# A nanobody against a tail terminator, side chain by side chain

Our target was a tail terminator, a kind of protein that caps the growing tail of a bacteriophage.

The target sequence: MNLQSLKATLEAALAGQAEVVVGFPKSNAKAPFVAIRPLTLIEGDEGTAITGDFMTLDDQTSAYCAGASVEASYNLALLVMGACQATRVDGYVLTTSMGYSGALVEGLYESQVTIQHNRGGI

The starting nanobody: QLQLVESGGGLVQAGGSMRLSCAASRNVDNYILGWHRQAPGKQRELVAKIILDVTFYADSVKGRFTISRDNTKNTVYLQMNSLKVEDTAVYYCAAFDPPTSPQYWGQGTQVTVSS

The predicted pose of the binder on its target:
Amino acid sequence: MNLQSLKATLEAALAGQAEVVVGFPKSNAKAPFVAIRPLTLIEGDEGTAITGDFMTLDDQTSAYCAGASVEASYNLALLVMGACQATRVDGYVLTTSMGYSGALVEGLYESQVTIQHNRGGI
Amino acid sequence: QLQLVESGGGLVQAGGSMRLSCAASRNVDNYILGWHRQAPGKQRELVAKIILDVTFYADSVKGRFTISRDNTKNTVYLQMNSLKVEDTAVYYCAAFDPPTSPQYWGQGTQVTVSS
């Protein structure tokens, strides 16, 4: 799934309620915002660090929803999930799950949503 | 478990209006509520979703359909205006609980739009 397509989908759905960035927010970014990043592997979304023989079954993207309060971050995560759940982007139907909610991260409250599409077979 | 019961479907002429209702068996205030439809020989498709006060619509129904909810009755509605023959389908109520990620479905209600 193309992250720029996902960004555009979220921007349209949020309608200016939060800035959407791909990657990491700039040092001057203020809540509310949503940062989307591909799943970061420790051992292997590429599945290949040692052997090079595994492909990820699903594409996964993390959405980090930052707010000035626990409730603001959580509600932003709910809006991200509402925008993505069962929505078609780049020909894929998306599914979502909440990873965590209301965590204090770098001075802001953060809720994390996993956005993925099923290629079948997972 | 959450149960969803649809009502309000039936036969309507093209250009007409119809309102679907879906009653939930318990509180769904923080659920993503929605309507999906499945026409004969086609895959089930999203029609509309609502979470908090924010609504989402498929392009094919924007401006014609309105999703709304009444939290005091644990009920979600789909107001369908300017109906077209292409809107003929079984309409399913859906509820998605974000923290636990299960999706619940009603049994569906038939909507038939005659020309």
């Amino acid at each position: 799934m193309n992250l720029q397509s996902l960004k555009a989908t979220l921007e349209a759905a949020l309608a200016g309620q939060a800035e959407v960035v791909v990657g990491f927010p700039k040092s001057n970014a203020k809540a509310p915002f949503v940062a989307i990043r591909p799943l970061t592997l420790i051992e292997g979304d590429e599945g290949t660090a040692i052997t090079g023989d595994f492909m990820t079954l699903d594409d996964q993207t993390s959405a980090y929803c930052a707010g000035a309060s626990v409730e603001a971050s959580y509600n932003l995560a709910l809006l991200v999930m509402g925008a993505c759940q069962a929505t078609r982007v780049d020909g894929y139907v998306l599914t979502t799950s909440m990873g965590y909610s209301g965590a204090l991260v770098e001075g802001l409250y953060e809720s994390q949503v996993t956005i993925q599409h099923n290629r079948g077979g997972i | 478990q959450l149960q969803l019961v649809e009502s309000g479907g039936g036969l309507v002429q093209a250009g007409g209006s119809m309102r679907l209702s879906c009653a939930a068996s318990r509180n769904v205030d923080n659920y993503i509520l929605g309507w999906h439809r499945q026409a004969p020989g086609k895959q089930r498709e999203l029609v509309a979703k609502i979470i908090l006060d924010v609504t989402f619509y498929a392009d094919s129904v924007k401006g014609r359909f309105t999703i709304s909810r009444d939290n005091t009755k644990n009920t979600v509605y789909l107001q369908m205006n300017s109906l077209k023959v292409e809107d003929t389908a079984v309409y399913y109520c859906a509820a998605f609980d974000p923290p636990t990620s299960p999706q619940y479905w009603g049994q569906g209600t038939q909507v038939t739009v005659s020309s």

The site had a helical face, formed by target Y74, N75, L78, L79, M81, G82 and A83, with target A13 nearby. Beyond it lay target Q85, in a loop, and strands carrying target A86 to R88 and T95 to M98. I'll always say when residues are the target's; all others are the nanobody's, numbered sequentially rather than by an antibody scheme.

Nobody measured binding here: every structure and outcome came from computation.

In the starting model, I32 of the CDR1 loop rested on target M81 and G82. CDR2 laid I51, L52, V54 and F56 along the helical face, while K49 hydrogen-bonded near its end. CDR3 contributed F96, P98 and Q103. Each candidate was made from, and compared with, the best design so far, which I'll call the parent sequence.

## The helical face

We began with I51->L, in CDR2, and predicted affinity was far lower than the parent's. Isoleucine had leaned on target L78, but with leucine the nanobody could not be placed reliably. Since the two are equally large and both hydrophobic, shape was probably the issue.

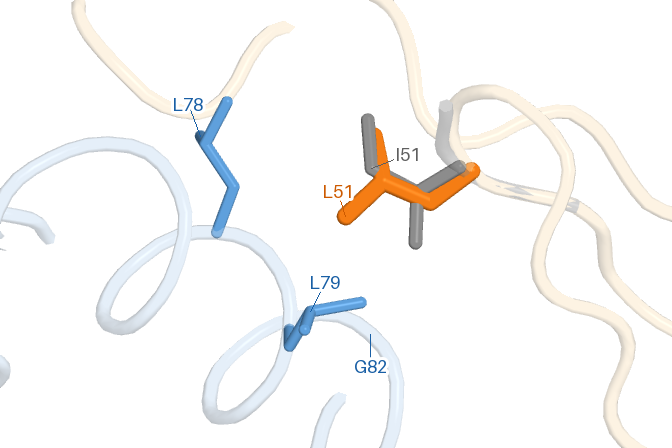
I51->L beside target L78, L79 and G82, with the old side chain gray, the new one orange and target residues blue. The close-ups each come from a single predicted structure, whose polar contacts are dashed; a bond that most other predictions lack is treated as absent in the text.

Relative to the same parent, I51->V strengthened the modelled association. Valine kept the contact with target L78 and added target L79. It branches next to the backbone, as isoleucine does and leucine does not, and that compact shape may have suited the helix. This became the parent sequence.

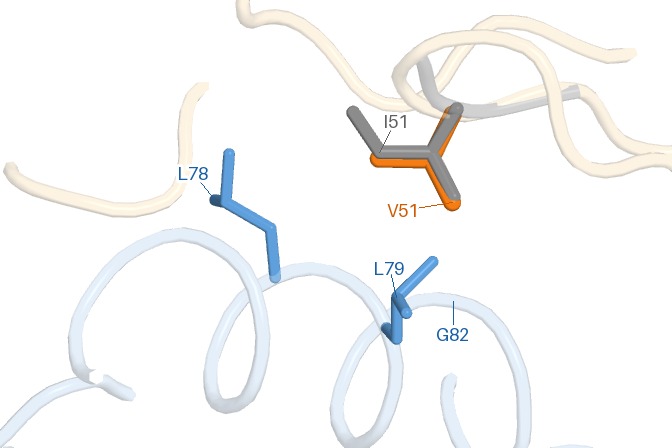
I51->V with target L78, L79 and G82.

So, I32->L/V54->G versus the parent: they were predicted to bind about equally. Residue 32 stayed on target G82 and traded target M81 for Q85, while glycine, lacking a side chain, only grazed target L79. The mutations may have been harmless or may have cancelled out, and neither was kept.

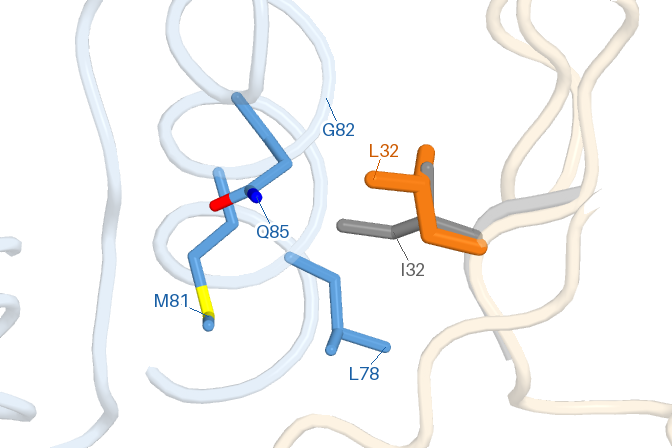
I32->L among target L78, M81, G82 and Q85.

In CDR3, P98->V/P99->F outperformed the parent in the predictions. Valine covered target L78 and M81 as proline had, and phenylalanine settled against target Y74, which P99 had hardly reached. Elsewhere, N30 gained a hydrogen bond to target Y74, I32 met target Q85, and F96 left target M81. Aromatic packing or a freer backbone could have helped, but I can't credit either mutation alone. Both went forward.

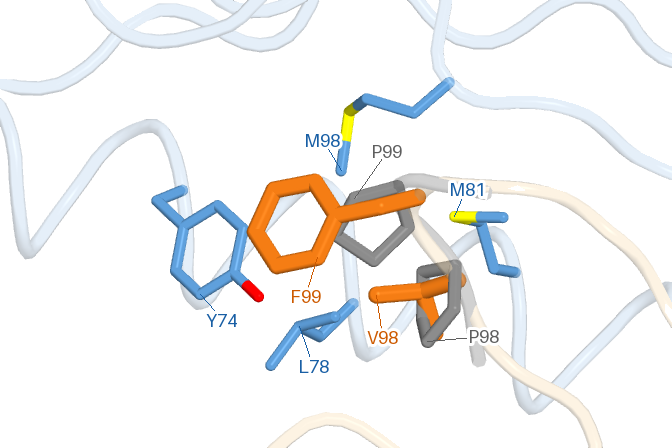
P98->V/P99->F with target Y74, L78, M81 and M98.

Here's the takeaway for F56->Y, in CDR2: predicted binding deteriorated. The ring still lay on target A13, G82 and A83, and its hydroxyl added a hydrogen bond to the backbone of target L79. Perhaps that bond did not repay the cost of stripping water from the hydroxyl. F56 stayed.

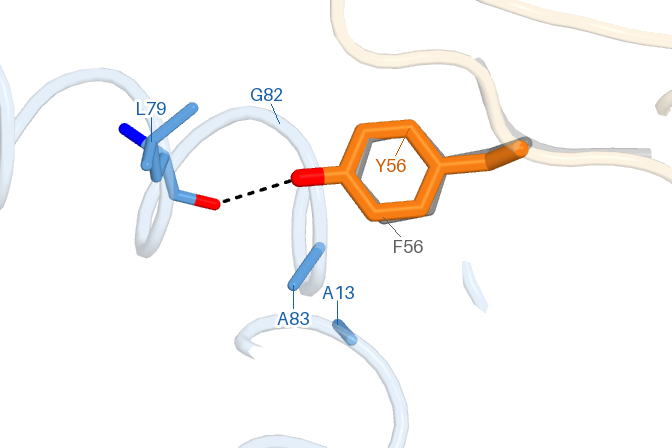
F56->Y with target A13, L79, G82 and A83.

For I32->E/L52->H, computed affinity fell far below the parent's. I32 had covered target M81, G82 and Q85, and L52 target N75, L78 and L79, but the candidate had no dependable binding arrangement. Charged and polar groups plausibly suited this largely nonpolar surface poorly, and the pair was dropped.

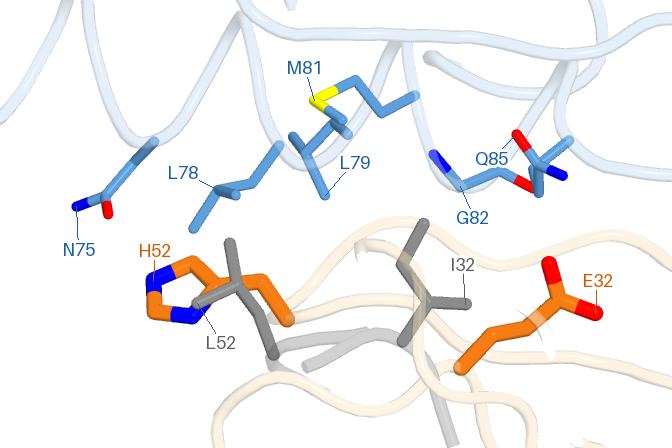
I32->E/L52->H with target N75, L78, L79, M81, G82 and Q85.

Compared with the parent, I32->F/F96->P greatly weakened the predicted association. Both original residues had touched target Q85, and now no convincing complex emerged. A ring at 32 might have crowded the helix, or proline might have distorted CDR3. The parent stood.

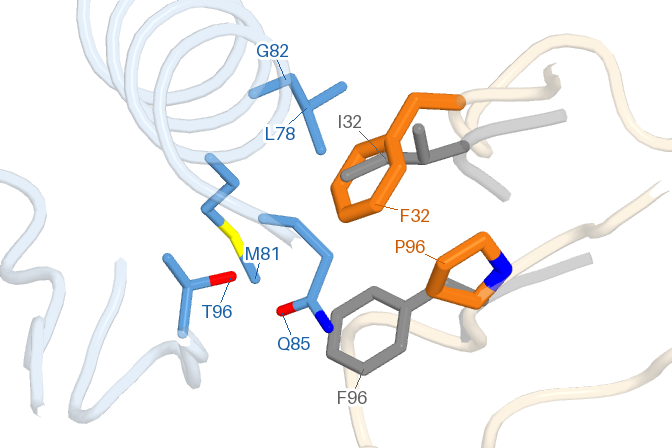
I32->F/F96->P with target L78, M81, G82, Q85 and T96.

## Between the helix and the neighbouring strand

So what about S101->N, in CDR3? It was expected to bind much as the parent did. Serine had only brushed target T96 and S97, whereas asparagine rested against the latter. That extra contact apparently counted for little, and serine remained.

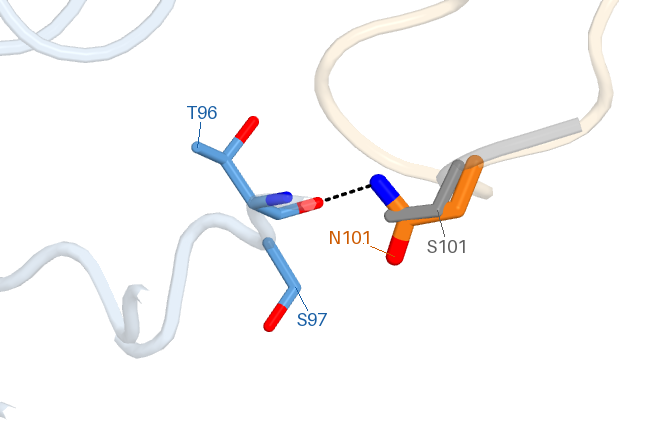
S101->N beside target T96 and S97.

Back in CDR2, V54->F roughly matched the parent's computed standing. Phenylalanine kept the contact with target L79, and F56 reached it too, but V51 and L52 lost it and I32 left target G82. Packing seemed merely redistributed, and valine was retained.

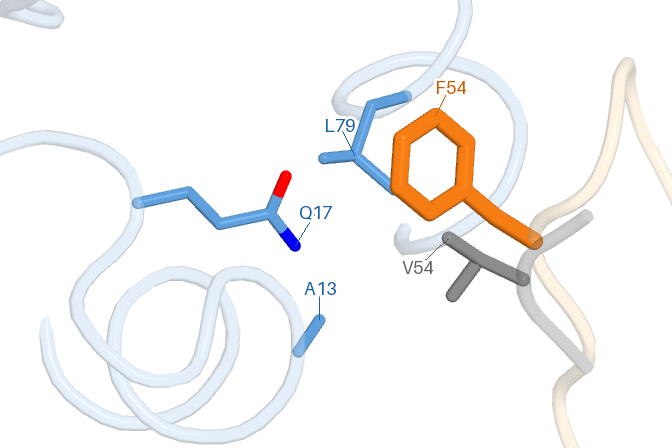
V54->F with target A13, Q17 and L79.

The takeaway for F96->Y/V98->Q was that modelled binding deteriorated sharply. Residue 96 still met target Q85, and residue 98 still met target L78 and M81, although N30 lost its hydrogen bond to target Y74. Such similar contacts hardly explained the drop. A polar amide against two greasy side chains was one suspect, the new hydroxyl another, and neither went forward.

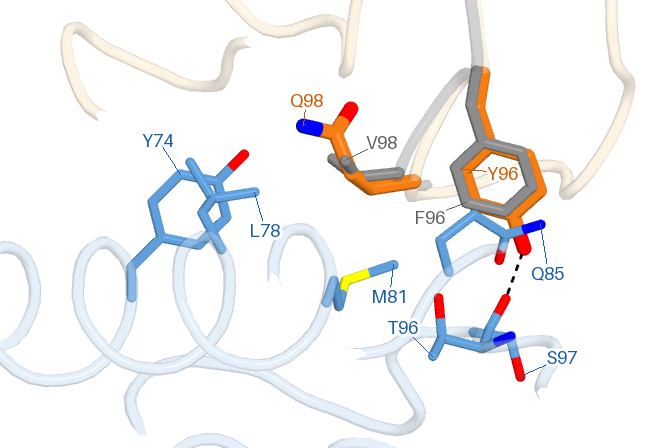
F96->Y/V98->Q with target Y74, L78, M81, Q85, T96 and S97.

With F96->S/S101->H, predicted affinity was lower than the parent's. Histidine hydrogen-bonded to target Q116, V98 paired its backbone with that of target M98, and F99 leaned on the same methionine. Serine, however, scarcely reached target Q85. Losing the ring at 96 may have outweighed those gains, and the candidate was set aside.

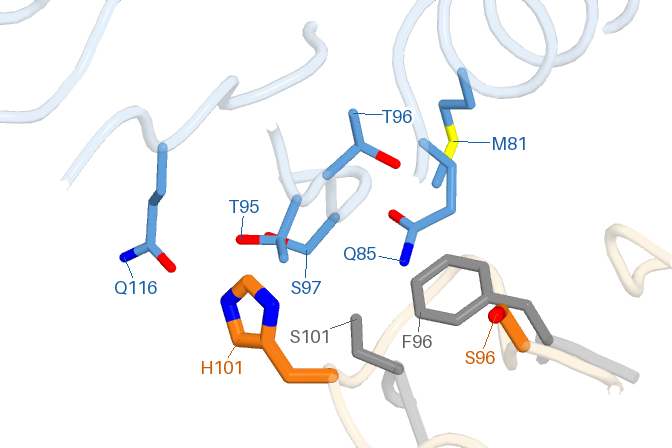
F96->S/S101->H with target M81, Q85, T95, T96, S97 and Q116.

Relative to the parent, V54->L weakened the computed association. Leucine sat on target L79 as valine had, and N30 gained packing against target Y74. The contacts didn't explain this, and neither did bulk, since phenylalanine had been tolerated. V54 stayed.

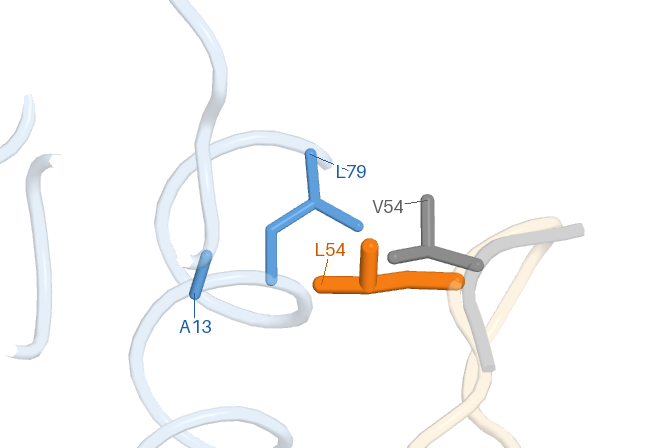
V54->L beside target A13 and L79.

So, N30->L/V98->W against the parent: it was predicted to bind far more weakly. In CDR1, leucine exchanged the hydrogen bond to target Y74 for packing on target Y74 and L78. Tryptophan bonded to that tyrosine and spread over target Y74, L78, M81 and M98. F96 regained target M81, but F99 lost target Y74 and I32 lost target Q85. The newcomers may have displaced useful neighbours, and both were discarded.

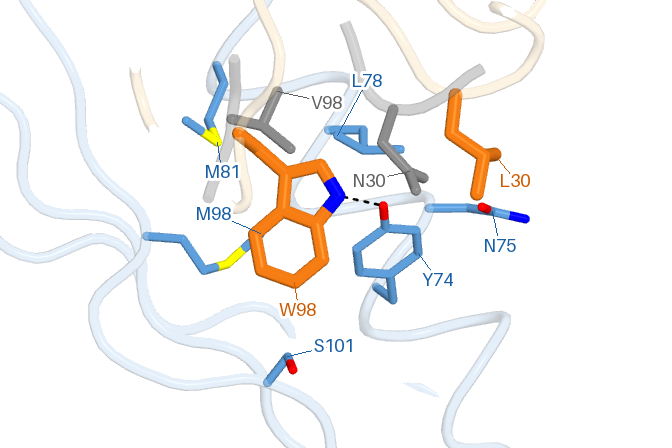
N30->L/V98->W with target Y74, N75, L78, M81 and M98.

## Along the helix to the adjoining loop

V51->N underperformed the parent by a wide predicted margin. Valine had nestled against target L78 and L79, while asparagine left the nanobody without a trustworthy placement. Two leucine side chains offer an amide no hydrogen bonds, so this position appeared to need nonpolar chemistry as well as a particular shape. Valine remained.

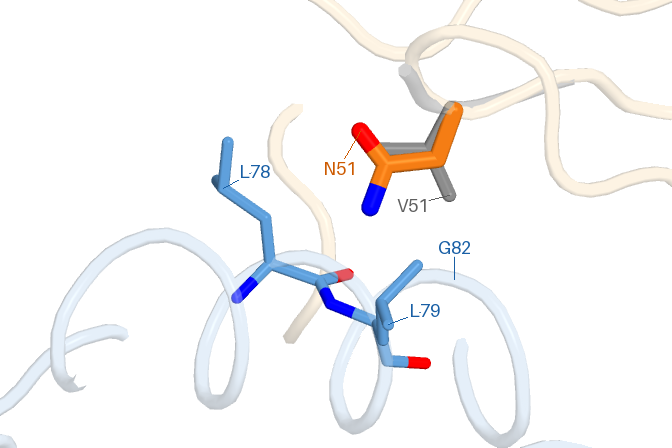
V51->N laid onto the parent's pose, with target L78, L79 and G82.

Here's the takeaway for K49->N, also in CDR2: predicted binding improved. Asparagine preserved lysine's hydrogen bonds to the backbone of target G82 and Q85, but gave up the one to target T87. Framework residue L46 now met target A86, and F56 reached target L79, although N30 lost its bond to target Y74 and I32 left target Q85. A shorter, neutral side chain may have made those backbone bonds at less cost in flexibility and lost hydration. This became the parent sequence.

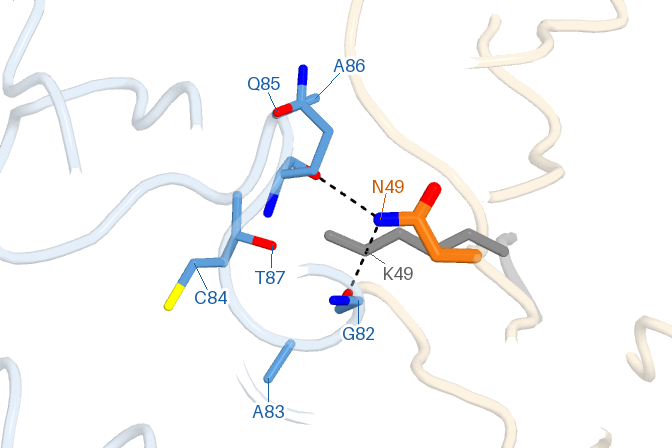
K49->N with target G82, A83, C84, Q85, A86 and T87.

For F96->H/P102->Q, modelled affinity was higher than the new parent's. Histidine kept a ring against target Q85 and added hydrogen bonds to that residue and to the backbone of target T96. S101 also bonded to that backbone, and I32 regained target Q85. A polar ring plausibly suited these polar partners. Residue 102 made no lasting target contact before or after, but it could have reshaped CDR3, so the credit went to the pair, and both were carried forward.

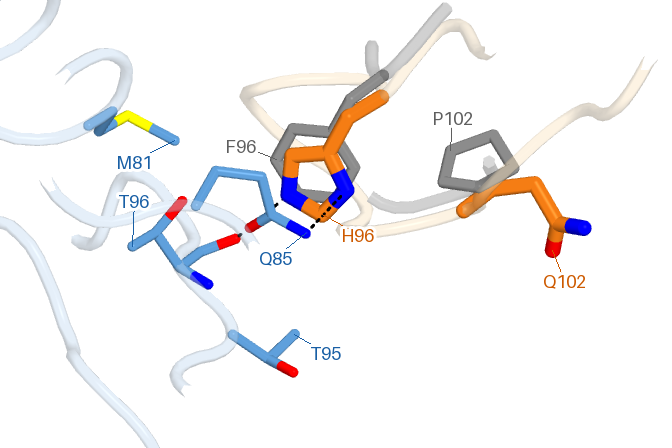
F96->H/P102->Q with target M81, Q85, T95 and T96.

Against that parent, I32->N/V54->M greatly weakened the expected association. I32 had covered target M81, G82 and Q85, and V54 target L79, but the candidate found no reliable position. As with glutamate earlier, polarity at 32 was a suspect, although neither mutation was tested alone. The parent was unchanged.

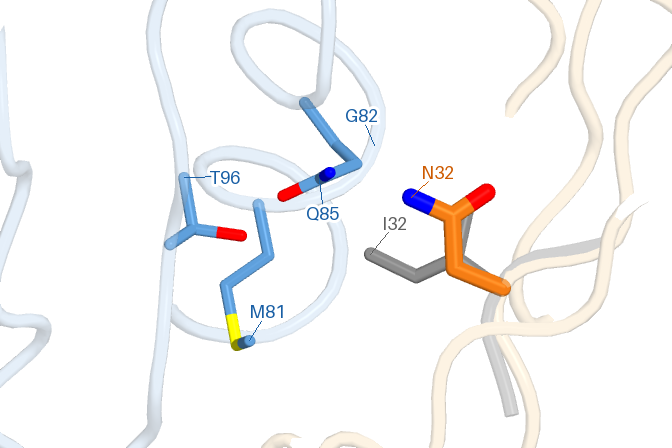
I32->N laid onto the parent's pose, with target M81, G82, Q85 and T96.

So, L52->N/V98->L versus the parent: their predicted binding was about the same. Asparagine merely skimmed target L78, where leucine had covered target N75, L78 and L79. L98 kept valine's packing on target L78 and M81, along with a backbone hydrogen bond to target M98 that the parent by then had. I32 lost target G82, V51 lost target L79 and F99 lost target Y74. Why these losses cost so little was unclear, and the pair was not adopted.

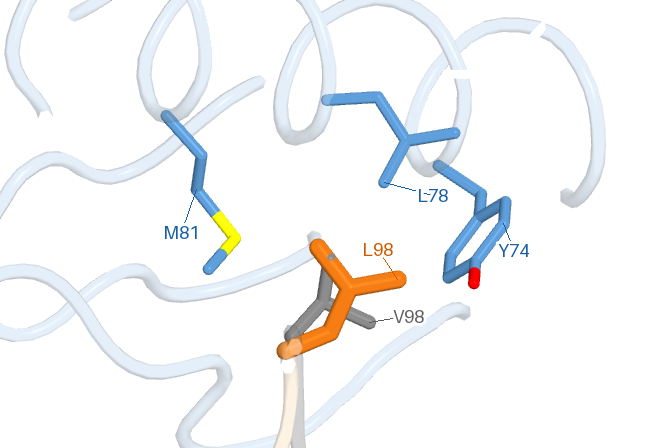
V98->L with target Y74, L78 and M81.

## The whole interface

The best design carried K49->N/I51->V/F96->H/P98->V/P99->F/P102->Q. It was predicted to be far better than the start, with a confidently modelled interface.

Its sequence: QLQLVESGGGLVQAGGSMRLSCAASRNVDNYILGWHRQAPGKQRELVANIVLDVTFYADSVKGRFTISRDNTKNTVYLQMNSLKVEDTAVYYCAAHDVFTSQQYWGQGTQVTVSS

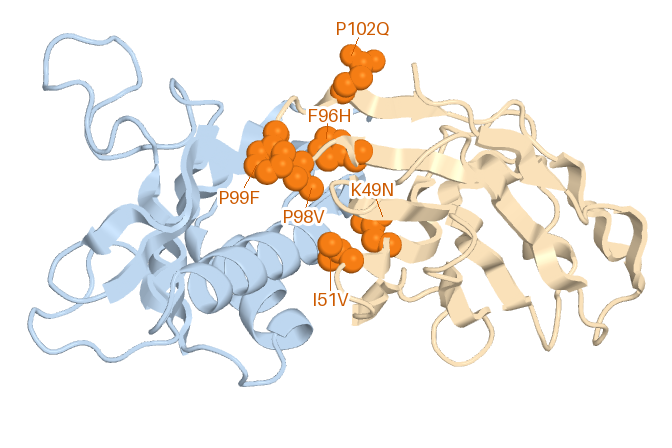
The final complex, with the target pale blue, the nanobody pale orange and side chains that differ from the start as orange spheres.

What did this target want? On the helical face, the predictions favored a hydrophobic surface built from I32, V51, L52, V54, F56 and V98, with F99 against target Y74 and M98. Toward the loop and strands they favored polar partners: N49 bonding to the backbone of target G82 and Q85, and H96, introduced with Q102, bonding to target Q85 and the backbone of target T96. Framework L46 added packing on target A86 and T87.

Position 51 did best with compact valine, while 52, 54 and 101 each tolerated some change. The predictions argued against leucine or asparagine at 51, leucine at 54 and tyrosine at 56. Less certainly, because these came in pairs, they disfavored polar or aromatic residues at 32, loss of the aromatic ring at 96, and glutamine or tryptophan at 98. Overall, they favored side chains whose shape and polarity matched the patch beneath them, and extra contacts alone were no guarantee of a gain.